# Reading the interface between a minibinder and an acetyltransferase

The starting design is a 64-residue minibinder that rests two helices against its target and extends a long C-terminal tail across it. The target is an acetyltransferase from an unclassified member of the Anaerolineaceae, possibly a single domain of the protein. All structures and outcomes here come from a structural model, so they are plausible predictions that no experiment has verified.

Target sequence: MVHIEKISKIDKKEVLAILQSFWGDSKIVIHNEIFDVMSLDGIKAVDNNQLSGICHYRISDKECEILTLASLNPGQGIGSALLKEVEWFALNAGCHLICLTTTNDNLNALGFYQKHGYQLTALYPKQVYISRQLKPEIPEIGYHGIPIRDELRLEKKLK

Starting design: MSLAERVLKNLKDQGETKLYEEVLEKRKELGEEKDVETVQFFNREARKRGVDAFAIYALQQGSN

The predicted pose of the binder on its target:
């Protein structure tokens, strides 16, 4: 049975390994801003006493921004469970909006968020070229052989 | 279970035999202690092929 908990200091090593594996380190770049994910609030999914997913977010000005969302066991509803939980936390914190940024090549993320009621609200052409100035290890070619070029913003209004 | 072991398990469950063998061979080459490096190899190769052993739903700013 999957259980959602807050990420705590006992999780640091395992979470850092995930970040290093998929993001290169604990720092990510969005719109020329660098975030240290290890300093953000986060939740984890646990299945059979094993970490099965993570989601990091920040809340500012009654908006919640998702910075990471990942499942280590695809097809088990873990991403949906984490998303619902972070939406619940955002709502209880008084947020009116939850948002995220993905890239043009991540077609799975586009499908996932739109199925959960998120809408595309902005396209930032060539923003990733600027991001590579800050983080050169961002790959040139992404999912499905698609060149990684643009940022896409998705949003969902919270009641 | 380490991240590389999870990748291998998921690839096997998905029937991704070719990529499974490549990741297994890379893991043997690098050593089990190089778990992060093995998973970075996987991500690079999987990205090209549209294979997804993990689901990443946010901005990916990954490895070479």
């Amino acid at each position: 049975m999957v259980h959602i908990e807050k990420i705590s200091k006992i999780d640091k090593k395992e979470v850092l390994a995930i970040l290093q594996s998929f993001w290169g380190d604990s720092k990510i770049v969005i719109h020329n801003e660098i975030f240290d994910v290890m300093s953000l609030d986060g939740i984890k999914a646990v299945d059979n006493n094993q970490l099965s997913g993570i989601c990091h977010y920040r809340i500012s000005d009654k908006e919640c921004e998702i910075l990471t969302l990942a499942s280590l066991n695809p097809g088990q509803g873990i991403g949906s469970a984490l998303l619902k939980e972070v939406e619940w936390f955002a709502l209880n914190a008084g947020c009116h909006l939850i948002c995220l940024t993905t890239t043009n090549d991540n077609l799975n993320a586009l499908g996932f968020y739109q199925k959960h009621g998120y809408q595309l609200t902005a396209l930032y052409p060539k923003q990733v070229y600027i991001s590579r100035q800050l983080k050169p290890e961002i790959p040139e070619i992404g999912y499905h052989g698609i060149p990684i070029r643009d940022e896409l913003r998705l949003e969902k209004k919270l009641k | 279970m380490s991240l590389a072991e999870r990748v291998l398990k998921n690839l096997k469950d998905q029937g991704e035999t070719k990529l499974y063998e490549e990741v297994l061979e890379k893991r043997k080459e690098l050593g089990e202690e190089k778990d992060v490096e093995t998973v970075q190899f996987f991500n690079r190769e999987a990205r090209k092929r549209g294979v997804d052993a993990f689901a990443i739903y946010a901005l990916q700013q990954g490895s070479n």

Binder helix 1 lies by target E14, I18 and L72, and helix 3 covers the target stretch from A17 to F22. The tail pairs its backbone with target L69 and S71, then continues toward W23 and I138. Each design is compared with its parent, the best sequence so far, and mutated positions always belong to the binder.

## The end of helix 3 and the start of the tail

We try R to Q at position 47 with G to D at position 50, and predicted binding drops. At the end of helix 3, R47 lies against target P139 and G142 and shares a backbone hydrogen bond with H144. The shorter Q47 touches target G142 and Y143 but loses P139 and that bond. In the following loop, D50 gains a hydrogen bond to target H144. A new bond evidently does not ensure a net gain, though either mutation could be responsible.

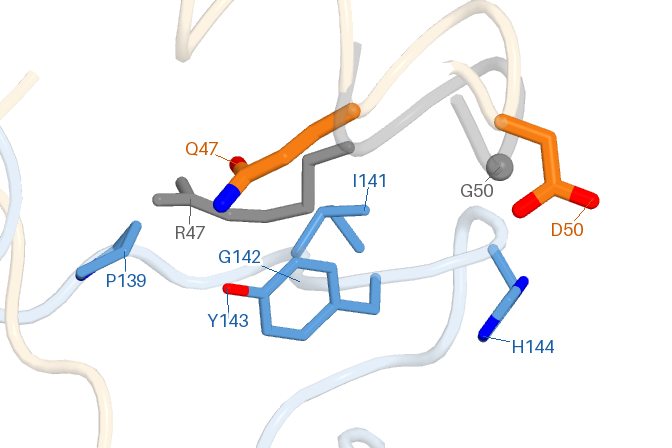
R47Q and G50D near target P139, G142 and H144, with old side chains in gray, new ones in orange and target residues in blue. These views use one predicted model apiece and draw its polar contacts as dashes; some don't hold up in repeat predictions, and the text doesn't count them.

The sequence containing F to L at position 54 is predicted to bind about as tightly as the parent. Leucine meets the same target residues, F22 and L72, so this tail position seems not to need an aromatic ring. The parent keeps F54.

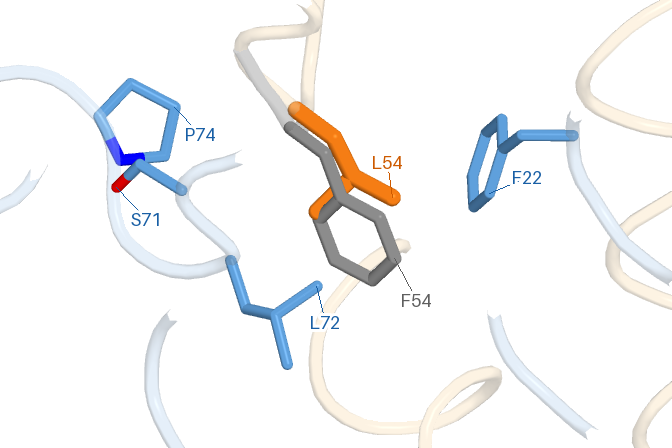
F54L beside target F22 and L72.

## Helices 1 and 3 and the tip of the tail

The variant with R to L at position 6 performs on par with the parent in the model. On helix 1, R6 forms a salt bridge with target E14, hydrogen-bonds to the L51 backbone and rests against Q50 and L72. Leucine keeps only the contact with target L72, suggesting that nonpolar packing can stand in for the polar interactions. R6 stays.

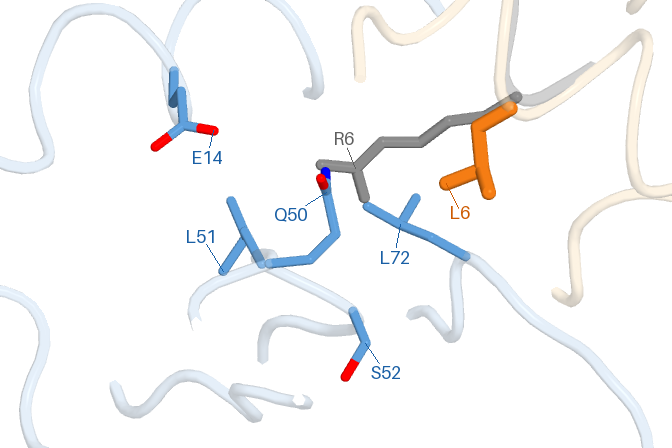
R6L among target E14, Q50, L51 and L72.

With R to A at position 6, modelled binding falls. Alanine makes no lasting contact with the target. Taken with the leucine result, this suggests that the side chain must be long enough to reach the surface, whether or not it is charged.

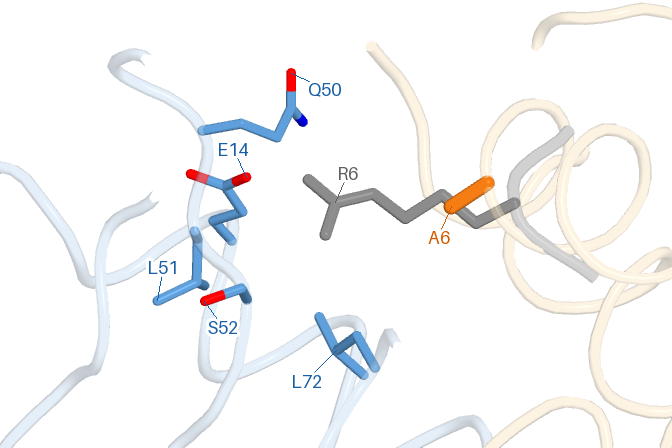
R6A with target E14, Q50, L51 and L72.

The sequence containing V to F at position 36 is expected to bind more loosely. On helix 3, valine fits against target A17 and Q20. Phenylalanine keeps only Q20, and binder V39 loses target S21 and F22. The ring may be too bulky for the helix to sit closely.

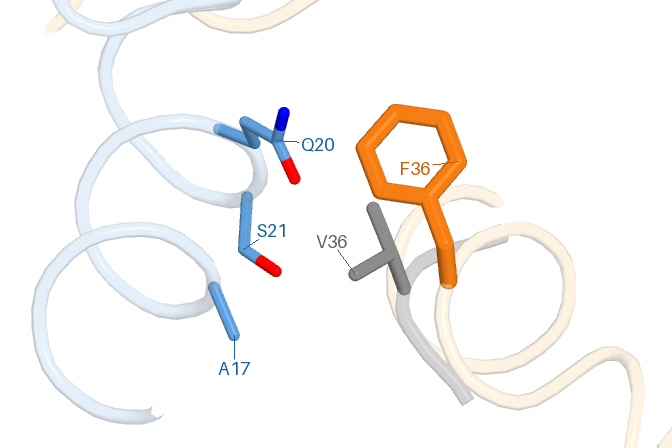
V36F facing target A17, Q20 and S21.

The variant with L to A at position 3 and N to Q at position 64 fares far worse than the parent in the prediction. The model cannot place it reliably, so its contacts are unknown. In the parent, L3 on helix 1 nestles against target A17, I18 and L72, whereas the terminal N64 only grazes E137. Losing the leucine is the likelier cause, but the pair cannot establish that.

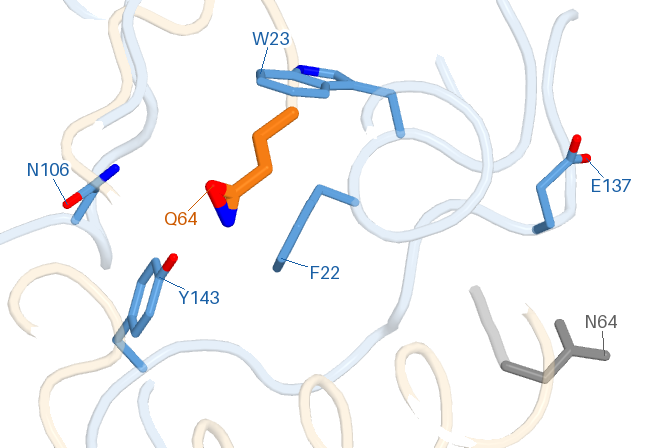
N64Q, overlaid on the parent's pose, near target W23, E137 and Y143.

Next come V to N at position 36 and G to Y at position 62, and computed binding declines. Polar N36 only skims the target surface that valine fits. In the tail, Y62 gains contact with target T103 and P139, while binder I56 loses F22 and Q61 loses K135. Either the poorer helix fit or a disturbed tail could account for the decline.

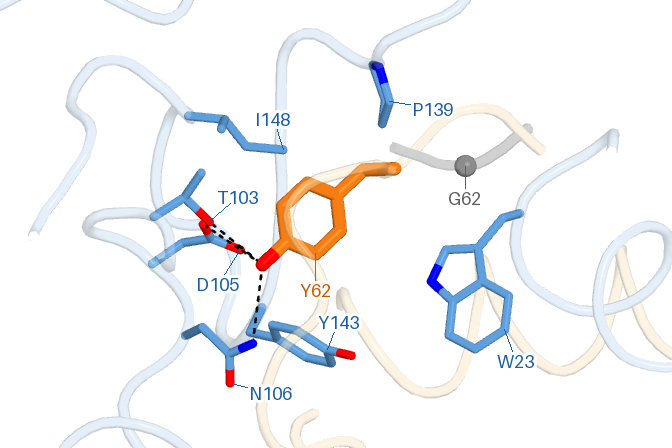
G62Y near target W23, T103 and P139.

## The middle of the tail and the flanking helices

The sequence containing F to M at position 54 and A to S at position 58 is predicted to bind more tightly, and becomes the parent. Flexible M54 preserves the packing on target F22 and L72. S58 still touches target T68, and adds hydrogen bonds to the L69 backbone and, through its own backbone, to N106. Binder F42 also reaches target F22. A small hydroxyl suits a site beside a strand's backbone, although neither mutation is tested alone.

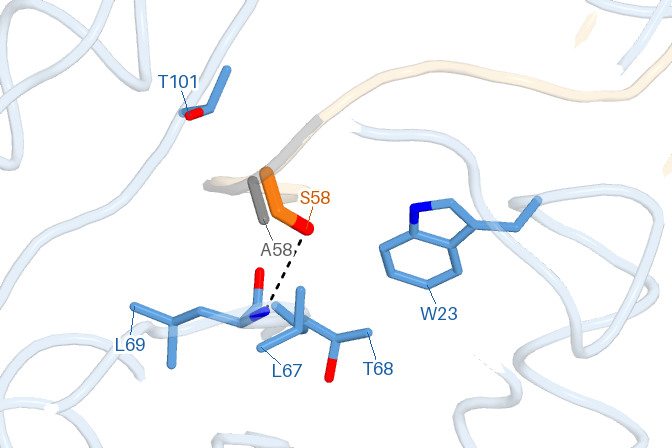
A58S alongside target L67, T68 and L69.

The variant with V to A at position 36 does worse than the parent in the model. Alanine gives up target A17 and Q20 and merely brushes S21. Since phenylalanine also does poorly, the site appears to favor a nonpolar group of about valine's size.

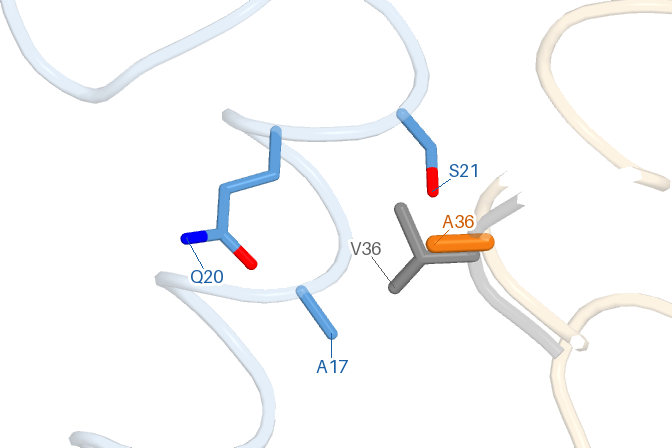
V36A opposite target A17, Q20 and S21.

We try L to R at position 3, and predicted binding drops steeply. No dependable placement emerges for the complex. Leucine lies against target A17 and I18 in this parent, and a long, charged side chain is probably a poor match for that nonpolar patch. Here a single mutation shows how sensitive the position is.

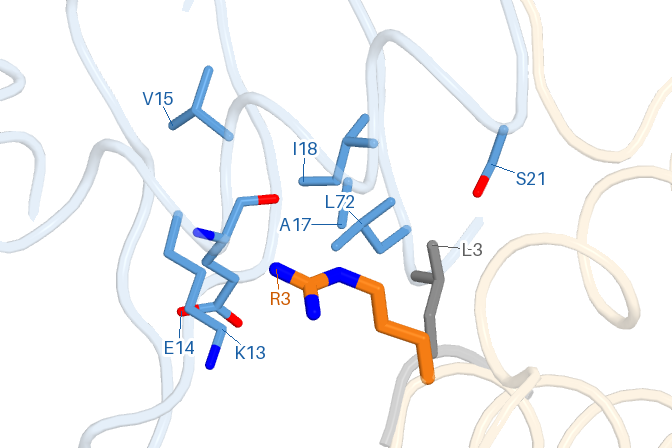
L3R, overlaid on the parent's pose, near target A17, I18 and L72.

The sequence containing Q to N at position 40 and Y to S at position 57 is expected to bind far more loosely. Again the model finds no convincing arrangement. In the parent, Q40 on helix 3 hydrogen-bonds to the backbone of target Q20, while Y57 in the tail packs among target L69, F112 and Y113. Serine cannot fill a tyrosine's space, and asparagine may fall short of the bond, so both could contribute.

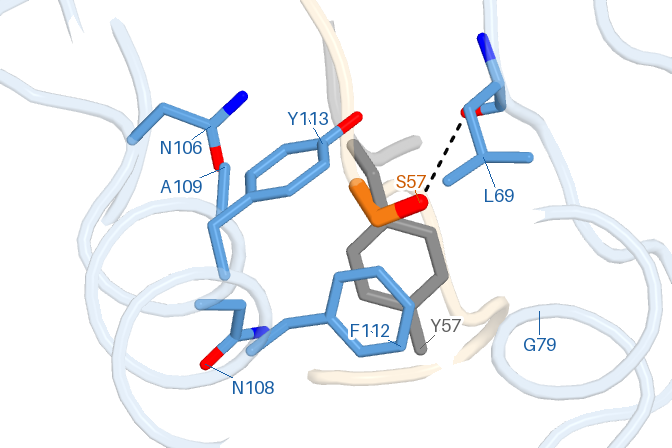
Y57S among target L69, F112 and Y113.

## Helix 1 and the base of the tail

The variant with R to K at position 6 and D to E at position 52 outperforms the parent in the model, and both mutations carry forward. Lysine retains the salt bridge with target E14 and hydrogen-bonds to Q50. At the base of the tail, the longer E52 rests against target N108, to which aspartate makes a hydrogen bond. Binder G62 also gains a backbone hydrogen bond with target F22. These modest shifts do not reveal which mutation helps.

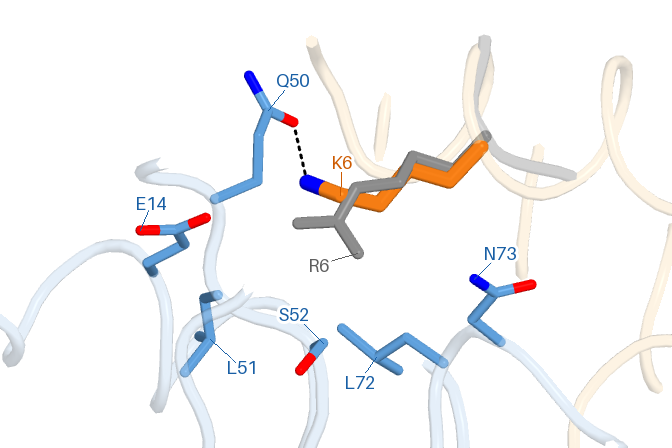
R6K near target E14, Q50 and L72.

With A to I at position 55, computed binding rises, giving a new parent. Both residues pair their backbone with target S71 and touch P74. The larger, β-branched isoleucine may cover the proline better and favor an extended tail, though its unchanged partners leave this uncertain. Elsewhere, binder E52 gains a hydrogen bond to target N108 and Q61 packs against W23, while K6 loses its hydrogen bond to Q50.

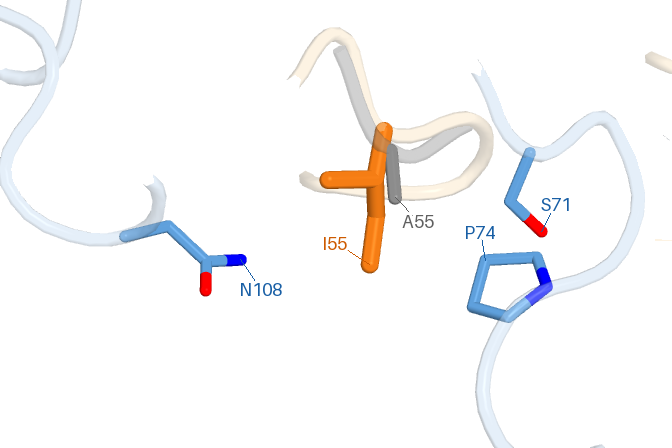
A55I beside target S71, P74 and N108.

The sequence containing K to R at position 6 and N to L at position 10 is predicted to bind more loosely. Arginine keeps the salt bridge with target E14. One helical turn along, leucine cannot make the hydrogen bond from N10 to the backbone of target L72, and hardly reaches the surface. That loss is a plausible cause, but the return to arginine may also matter.

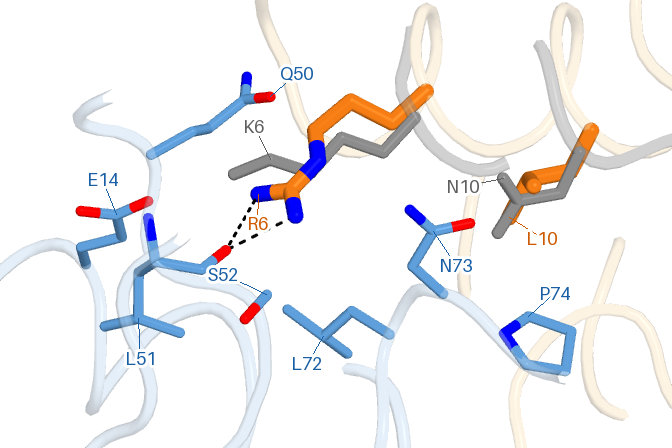
K6R and N10L near target E14, Q50, L72 and P74.

## The outer tail and contacts back to helix 1

The variant with L to F at position 59 does better than the parent in the prediction and replaces it. Both residues hydrogen-bond through their backbone to target W23 and touch I30 and T103. The ring trades target T101 and T102 for V128, I138 and E151, apparently filling a roomy, partly nonpolar pocket more fully. Next door, binder S58 gains a hydrogen bond to the backbone of target L67 and loses the one to N106.

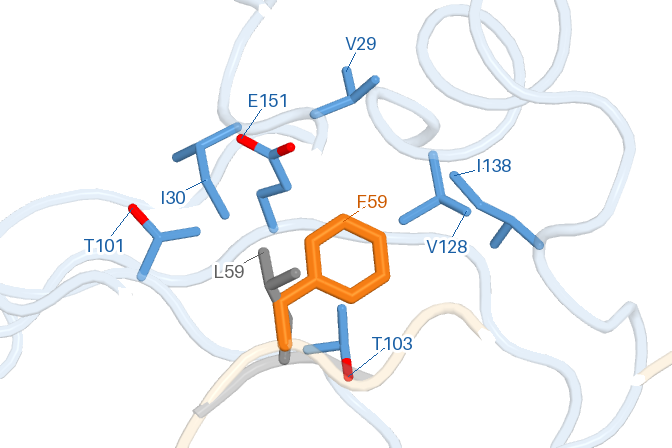
L59F among target I30, T103, V128, I138 and E151.

We try L to Q at position 3 with E to D at position 52, and modelled binding falls. Glutamine hydrogen-bonds to target S21 and the A17 backbone and still touches I18, but loses L72. D52 keeps its hydrogen bond to target N108 without the packing. The result fits a preference for nonpolar contact at position 3, although the shorter acid may share the blame.

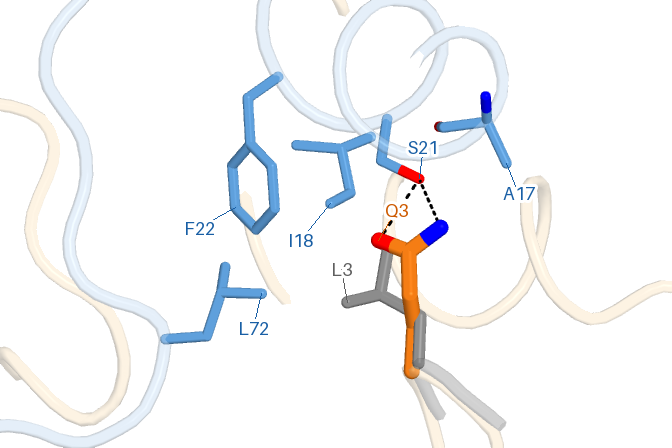
L3Q near target A17, I18, S21 and L72.

The sequence containing K to Q at position 6 and Q to P at position 61 is expected to bind much more loosely. Q6 makes hydrogen bonds but no salt bridge with target E14. The parent's Q61 lies among target W23, I28, V29, K135 and I138, and hydrogen-bonds to F22, V29 and K135. Proline, which lacks both a backbone NH and a polar side chain, loses this network. Because uncharged leucine is tolerated at position 6 earlier, proline is the stronger suspect.

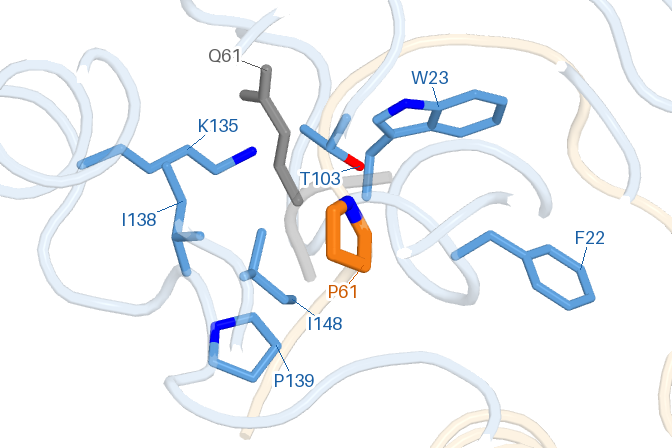
Q61P near target F22, W23, K135 and I138.

The variant with E to V at position 52 and Q to R at position 60 performs far worse than the parent in the model. Valine abandons target N108 and only grazes P74. R60 keeps a hydrogen bond to target Y143 but no longer lies against F22. Binder F42 also loses target F22, and K6 loses Q50 and L51. The effects are widespread and cannot be assigned to either mutation.

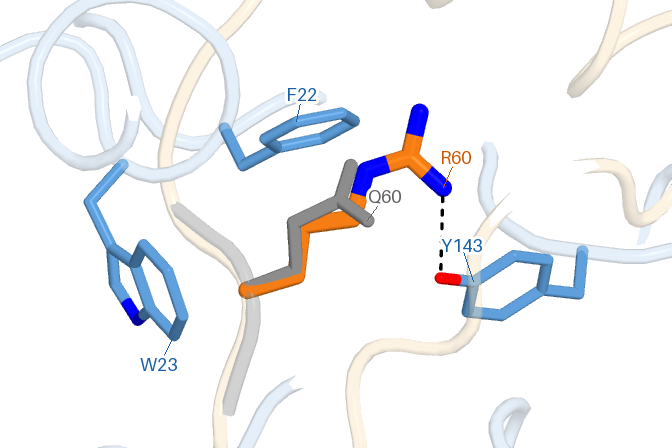
Q60R near target F22, W23 and Y143.

## The whole interface

The best design is the parent that arises with F59. It carries K6, E52, M54, I55, S58 and F59, is predicted to bind far better than the starting design, and has a confidently modelled interface.

Final design: MSLAEKVLKNLKDQGETKLYEEVLEKRKELGEEKDVETVQFFNREARKRGVEAMIIYSFQQGSN

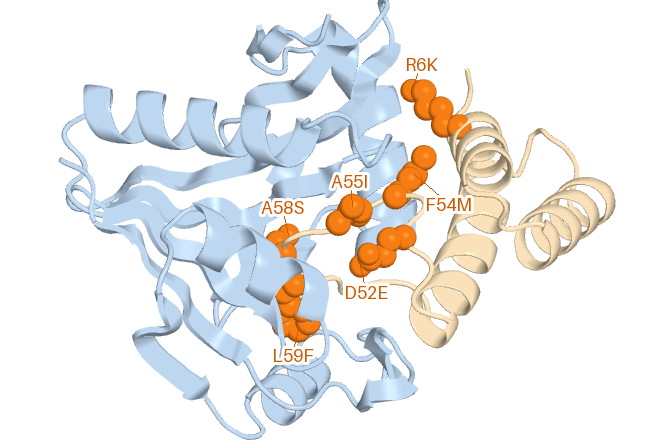
The final complex, with the target in pale blue, the binder in pale orange and side chains that differ from the start as orange spheres.

On the binder's helices, the predictions favor leucine at position 3 against target I18 and L72, and a valine-sized group at 36 against A17 and Q20. Position 6 needs reach, with lysine toward target E14 in the best design. Binder N10, Q40 and R47 seem worth keeping, though each is changed only in a pair.

In the tail, the best-supported gains are isoleucine at 55 against target P74 and phenylalanine at 59 toward I30, V128 and I138. Position 54 accepts several sizeable nonpolar side chains. Paired changes more tentatively favor glutamate at 52 by target N108, tyrosine at 57 by F112 and Y113, serine at 58 beside the L67 to L69 backbone, and glutamines at 60 and 61.

The predictions argue against arginine at position 3, alanine at 6, and much larger or smaller residues at 36. With less certainty, they also discourage proline at 61 and giving up nonpolar packing at 3 or 57 for a smaller or polar side chain.